The target is the CobW C-terminal domain-containing protein from Emiliania huxleyi.

Target sequence: MSISVTHRGGMNYDALSQFLGKHLQEHGDDILRMKGIVATNRGAGQTPRAALYEKLCFQGIHGSFEGDVIGTYAAEEALESRIVFIGRDLDAEALQNGFLACAE

Starting minibinder: MSIVEELERAAKTVPKEELKRVARRLARRYRREHKGASARSARRMLKYYLFLALFLAVRRRAN

Here is the predicted structure of the unmutated complex.
Amino acid sequence: MSISVTHRGGMNYDALSQFLGKHLQEHGDDILRMKGIVATNRGAGQTPRAALYEKLCFQGIHGSFEGDVIGTYAAEEALESRIVFIGRDLDAEALQNGFLACAE
Amino acid sequence: MSIVEELERAAKTVPKEELKRVARRLARRYRREHKGASARSARRMLKYYLFLALFLAVRRRAN
Repeated sequence: MSISVTHRGGMNYDALSQFLGKHLQEHGDDILRMKGIVATNRGAGQTPRAALYEKLCFQGIHGSFEGDVIGTYAAEEALESRIVFIGRDLDAEALQNGFLACAE
Repeated sequence: MSIVEELERAAKTVPKEELKRVARRLARRYRREHKGASARSARRMLKYYLFLALFLAVRRRAN
């Protein structure tokens, strides 16, 4: 089964890390593949300057987890964050609600 | 020092690619420390540690 979740906006980096980490630790056996492209501001709480959103791309497949920041958002550019989970016995409500709870 | 704490400590100075090797080493440590753990459980923890390695490395590279 496949579950796709989209948020029209940015994601809180630390919240997203906590949500995905907890889910992988507890239910990671059910996830065959995870892919995300999220608008995030890693330095929002650490920098006194105006926030700059970055496009973080990541993918997890059997025994591998890769990703990096692949770009930035221009001022006033519409932000979009999306994640796809592919697996078995996935809890769609928990994944959807958990991802959207990380929204900024 | 716990496995997660060791990974967090390494993430402060170790480059992303090297941090992935640390994550793999720590997954092997997990299996040794949890002798009742299944191979499936060990693979789940490897996935989790690799995820942490990525997100810690990205966090460190603040603008």

All structures and changes in binding described here are computed predictions, and none has been checked by experiment.

What does R43V/F51H, in the binder's third helix, do to the starting design?

Prediction: It is predicted to weaken binding greatly. Binder R43 has no lasting target contact, whereas F51 lies against target S17, L20, G21, L24 and F65. A polar histidine probably suits this largely nonpolar patch poorly, but the mutant cannot be placed reliably on the target, and the two effects cannot be separated.

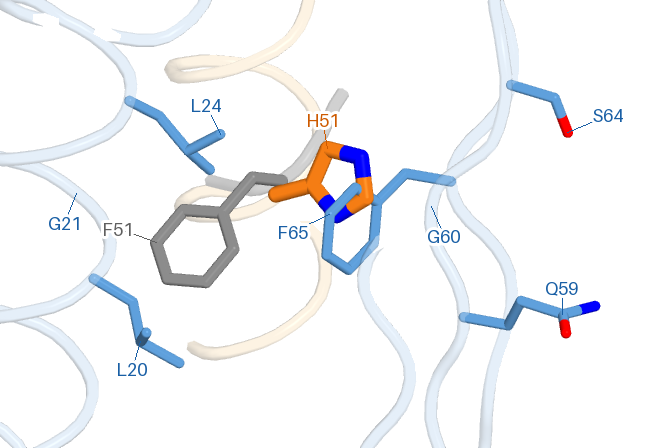
F51H overlaid on the earlier pose near target L20, L24 and F65, with the old side chain gray, the new one orange and target residues blue. Only one of the repeated predictions is pictured each time, with dashes for its possible hydrogen bonds; only those that persist from model to model count as bonds in the text.

How does R59Y/N63H, at the binder's C-terminal end, compare with the start?

Prediction: Much weaker binding is expected, with no dependable pose. Binder R59 touches target Y13, forms a salt bridge with D14 and hydrogen-bonds to the R42 backbone. Since binder N63 has no steady partner, losing the arginine is the likelier cause.

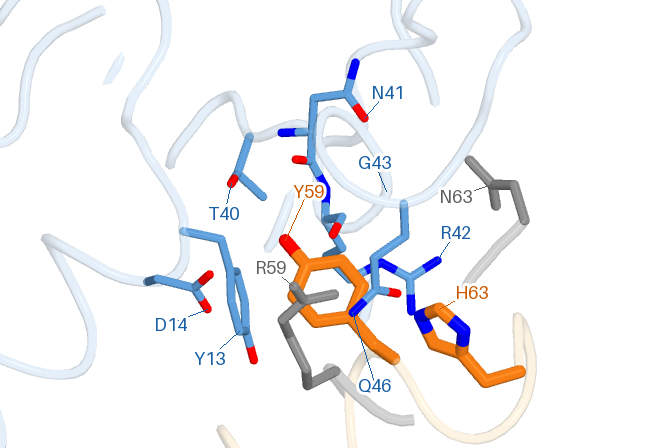
R59Y/N63H overlaid on the earlier pose beside target Y13, D14 and R42.

What follows from Y48L/V58Y, both in helix 3?

Prediction: The pair is predicted to weaken binding sharply. In the starting design, binder Y48 rests on target G21 and Q25, and binder V58 meets target Y13, R42 and L56. Leucine may cover the first site poorly, or tyrosine may crowd the second; the mutant's placement is too uncertain to tell.

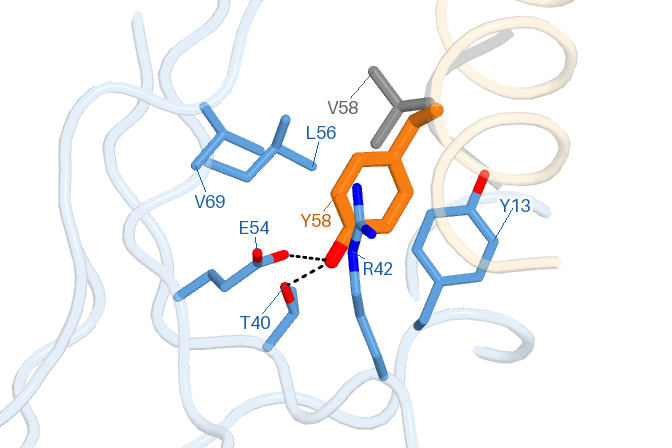
V58Y with target Y13, R42 and L56.

Suppose Y48L is paired with a helix 2 substitution, as K16N/Y48L. What then?

Prediction: Modelled binding again falls steeply, and no clear pose emerges. Binder K16 forms a salt bridge with target D68 and a hydrogen bond to the G67 backbone. Asparagine is shorter and uncharged, though the repeated loss of the binder's Y48 ring could equally be responsible.

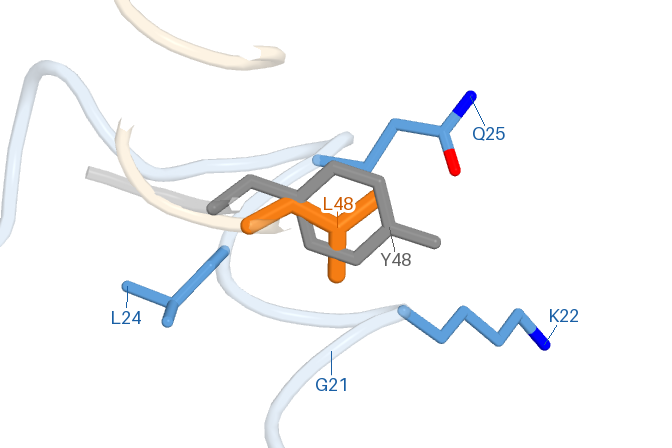
Y48L with target G21, L24 and Q25.

How does the binder respond to R40F/L46Q, early in helix 3?

Prediction: A large loss of binding is predicted, without a trustworthy pose. Phenylalanine cannot keep the salt bridge from binder R40 to target D29. Binder L46 only grazes target G63, so any harm from glutamine might come through the binder's own fold.

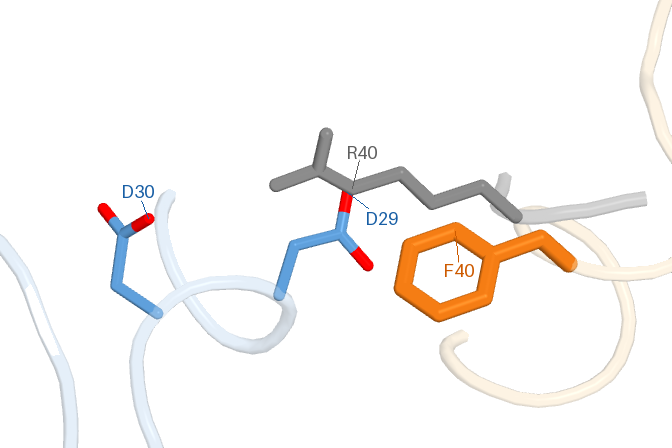
R40F overlaid on the earlier pose near target D29 and D30.

What about F55M/R59E, a turn apart in helix 3?

Prediction: This mutant is predicted to bind far more weakly, and its position is unresolved. Binder F55 normally contacts target Y13, S17, L56 and F58. Glutamate at binder position 59 would put a negative charge near target D14, plausibly turning attraction into repulsion, but the methionine's share is unknown.

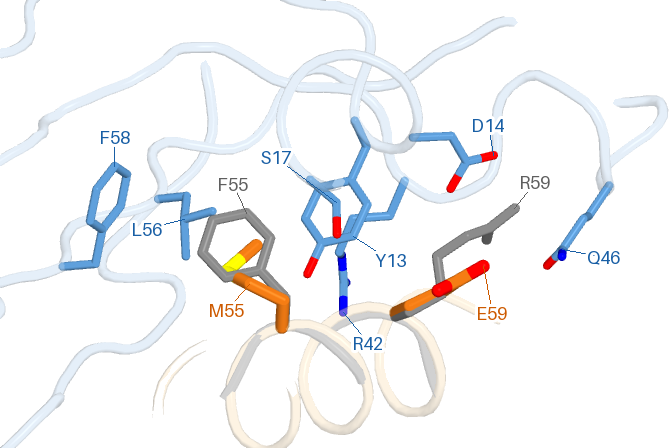
F55M/R59E overlaid on the earlier pose with target Y13, D14, L56 and F58.

Does M45A/L54M, in the middle of helix 3, help or hurt?

Prediction: It is predicted to weaken binding. Alanine gives up the contact between binder M45 and target Q25. Binder M54 keeps target F65 and G67 while trading E66 for F58. Elsewhere, binder R40 loses its salt bridge to target D29, and binder V58 leaves target L56. These losses may outweigh the new contact.

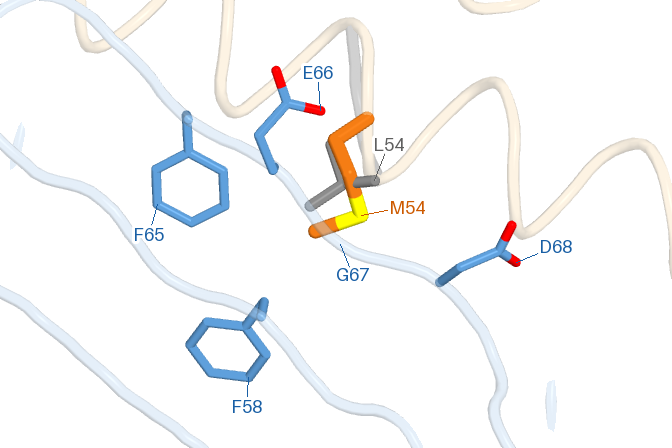
L54M with target F58, F65, E66 and G67.

What happens when neighbors in helix 3 change together, as L54M/F55M?

Prediction: The pair is predicted to strengthen binding, and this mutant becomes the current lead. Binder M54 reaches target F58 while retaining F65, E66 and G67. Binder M55 lets go of target F58 but keeps Y13, S17 and L56, and binder Y48 gains target L24. Flexible methionines may share this surface more comfortably. Each appeared earlier in a mutant predicted to bind more weakly, so the accompanying substitution seems to matter.

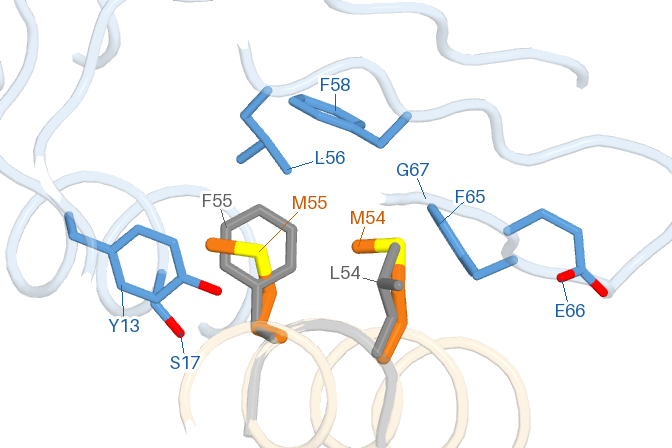
L54M/F55M with target Y13, L56, F58 and F65.

With both methionines carried forward, what does R44Y/F51V do in helix 3?

Prediction: Computed binding drops far below the current lead's. At binder position 44, tyrosine replaces the salt bridge to target D29 with a hydrogen bond and loses the bond to the Q25 backbone. The smaller binder V51 no longer reaches target S17 or L24. An underfilled nonpolar patch and lost charge pairing could both contribute.

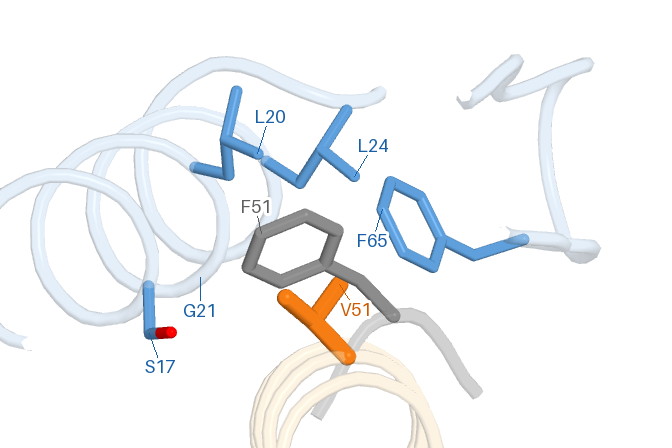
F51V with target S17, L20, L24 and F65.

How does K47R/V58F, also in helix 3, fare?

Prediction: It is predicted to weaken binding severely. Binder R47 keeps the hydrogen bonds to the target's G28 and I31 backbones and adds packing, while binder F58 spreads over target Y13, R42, L56, G67 and D68. Those gains do not explain the result. Binder M54 loses target E66 and binder M55 loses target L56, so the bulky ring may displace its neighbors.

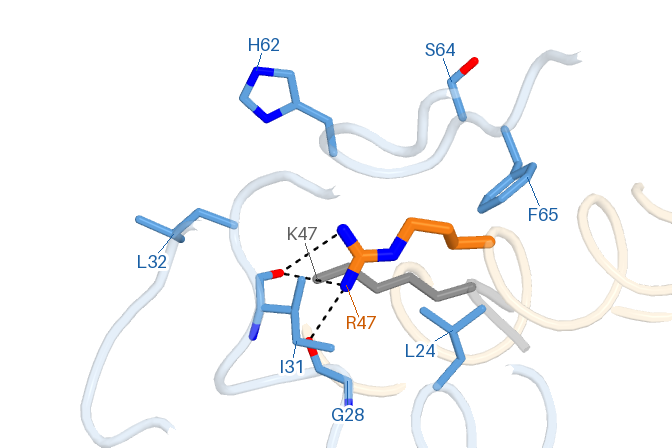
K47R with target G28, I31 and F65.

What is the effect of R40Q/R59H, at opposite ends of helix 3?

Prediction: Weaker binding is expected. Binder Q40 still touches target D29, and binder H59 still touches target Y13, but the salt bridges to target D29 and D14 disappear, along with the hydrogen bond to the R42 backbone. Contact alone apparently does not replace charge pairing at one or both sites.

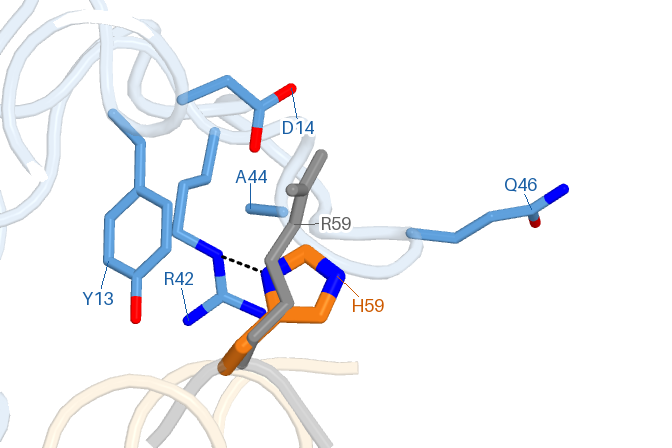
R59H with target Y13, D14 and R42.

Where does Y48L/M54E, in the middle of helix 3, stand against the current lead?

Prediction: Its modelled binding is far weaker, with no reliable arrangement of the complex. Binder M54 lies against target F58, F65, E66 and G67, where glutamate would face nonpolar rings and a like charge. The binder's Y48 ring also goes, as in two earlier mutants, so the acid cannot take all the blame.

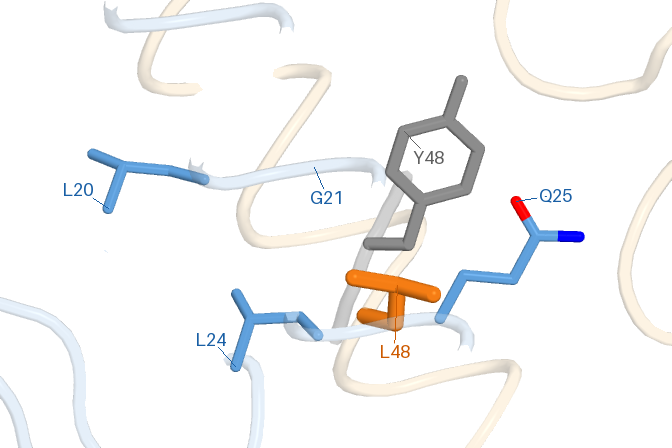
Y48L with target L20, G21, L24 and Q25.

What comes of R44S/K47E, a turn apart in helix 3?

Prediction: These substitutions are predicted to weaken binding. Binder S44 hydrogen-bonds to the target's D29 backbone but cannot form the salt bridge. Binder E47 touches target L24, G60 and F65 and loses the bonds to G28 and I31. This fits the chemistry: backbone carbonyls need a hydrogen-bond donor, which lysine supplies and charged glutamate does not.

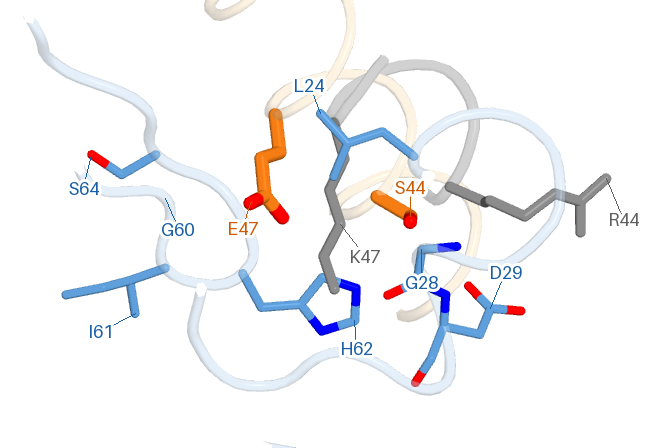
R44S/K47E with target L24, G28, D29 and G60.

How does K47R/A62V, in helix 3 and the binder's final loop, compare?

Prediction: Binding is predicted to stay about the same, and the current lead is kept. Binder R47 adds hydrogen bonds to the target's L32 and H62 backbones, while binder V62 loses alanine's contact with target R42. The effects may cancel or both be small. Arginine seems tolerable here, which points to V58F as the likelier problem in K47R/V58F.

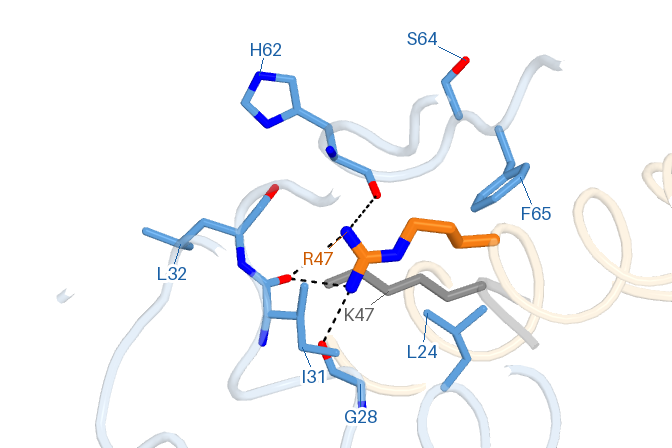
K47R with target G28, I31, L32 and H62.

What does K20V/L50Y, spanning helices 2 and 3, do?

Prediction: A loss of binding is predicted. Valine removes the salt bridge from binder K20 to target E66 and makes no lasting contact in return. Binder Y50 presses against target G63, S64 and F65, which leucine only brushed, and binder Y48 loses target L24. The added packing apparently does not offset the losses.

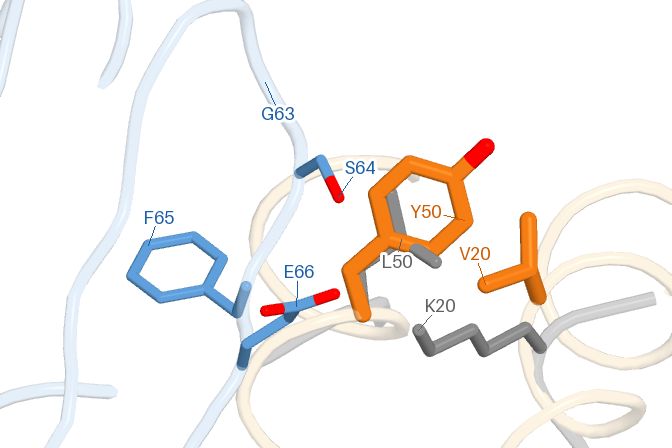
K20V/L50Y with target G63, S64, F65 and E66.

And if the same positions become K20Q/L50G?

Prediction: This is predicted to strengthen binding, making it the current lead. Binder Q20 exchanges the salt bridge to target E66 for contact with F65 and a hydrogen bond to its backbone. Binder G50 only skims target G63 and F65. Elsewhere, binder K16 regains its salt bridge to target D68, while binder R44 loses its own to target D29. Glycine usually destabilizes a helix, but here it may make room for the glutamine; neither substitution is tested alone.

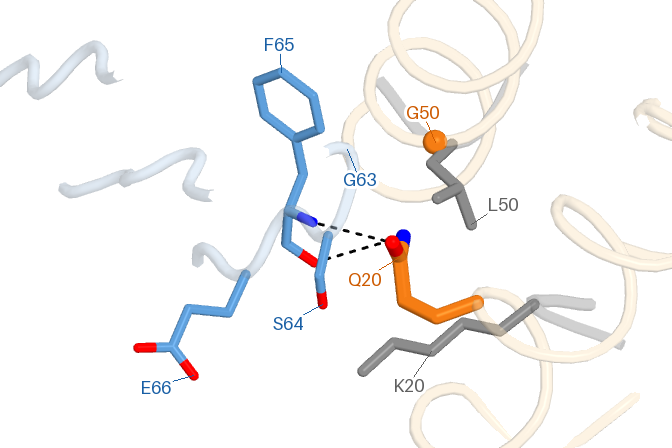
K20Q/L50G with target G63, S64, F65 and E66.

With K20Q/L50G also carried forward, what does F51Y/R59L do in helix 3?

Prediction: Expected binding falls drastically, and the mutant has no convincing pose. Tyrosine would bring a hydroxyl into the patch around target L20, L24 and F65, while leucine can pair with neither target D14 nor the R42 backbone. Either could account for the result.

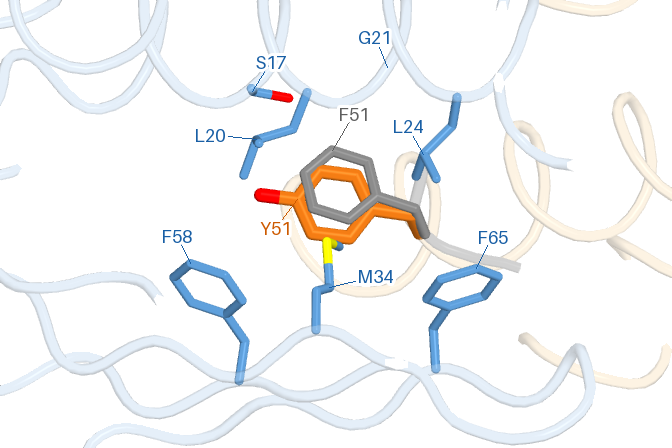
F51Y with target L20, L24, M34 and F65.

What results from V58I/N63Q, near the binder's C terminus?

Prediction: Predicted binding is essentially unchanged, so the current lead stays. Binder I58 keeps target Y13 and L56 and the backbone hydrogen bond with R42, while trading its packing against R42 for G67 and D68. Binder Q63 makes only glancing contact with target Q46. A slightly larger aliphatic side chain seems tolerated at binder position 58.

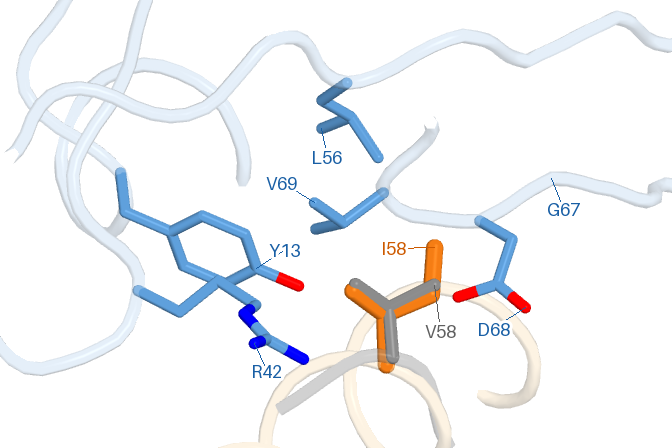
V58I with target Y13, R42, L56, G67 and D68.

The best design overall carries K20Q/L50G/L54M/F55M and is predicted to bind more strongly than the start, with a confidently modelled interface.

Final sequence: MSIVEELERAAKTVPKEELQRVARRLARRYRREHKGASARSARRMLKYYGFLAMMLAVRRRAN

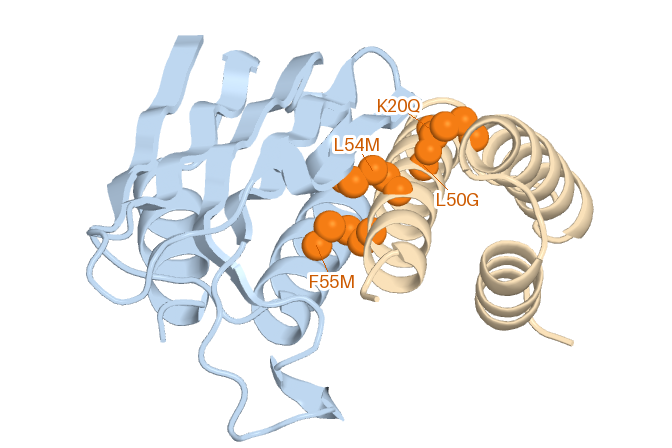
The whole final complex, with the target pale blue, the binder pale orange and the side chains that differ from the start as orange spheres.

Against this target, the predictions favor a helix with a nonpolar center and positively charged flanks. The center consists of binder F51 against target L20, L24 and F65; binder Y48 over target G21 and Q25; binder M54 and M55 spanning target F58, F65 and Y13; and valine or isoleucine at binder position 58.

Around it, they favor binder R59 for target D14, binder K16 and R61 for target D68, arginines near target D29, and lysine or arginine at binder position 47 for the target's G28 and I31 backbones. Binder Q20, reaching the target's F65 backbone, is favored together with binder G50.

They disfavor replacing binder Y48, F51 or R59, placing acids at binder positions 47, 54 or 59, and putting an aromatic ring at 58. Because every mutant changes two residues, these single-position preferences remain inferences.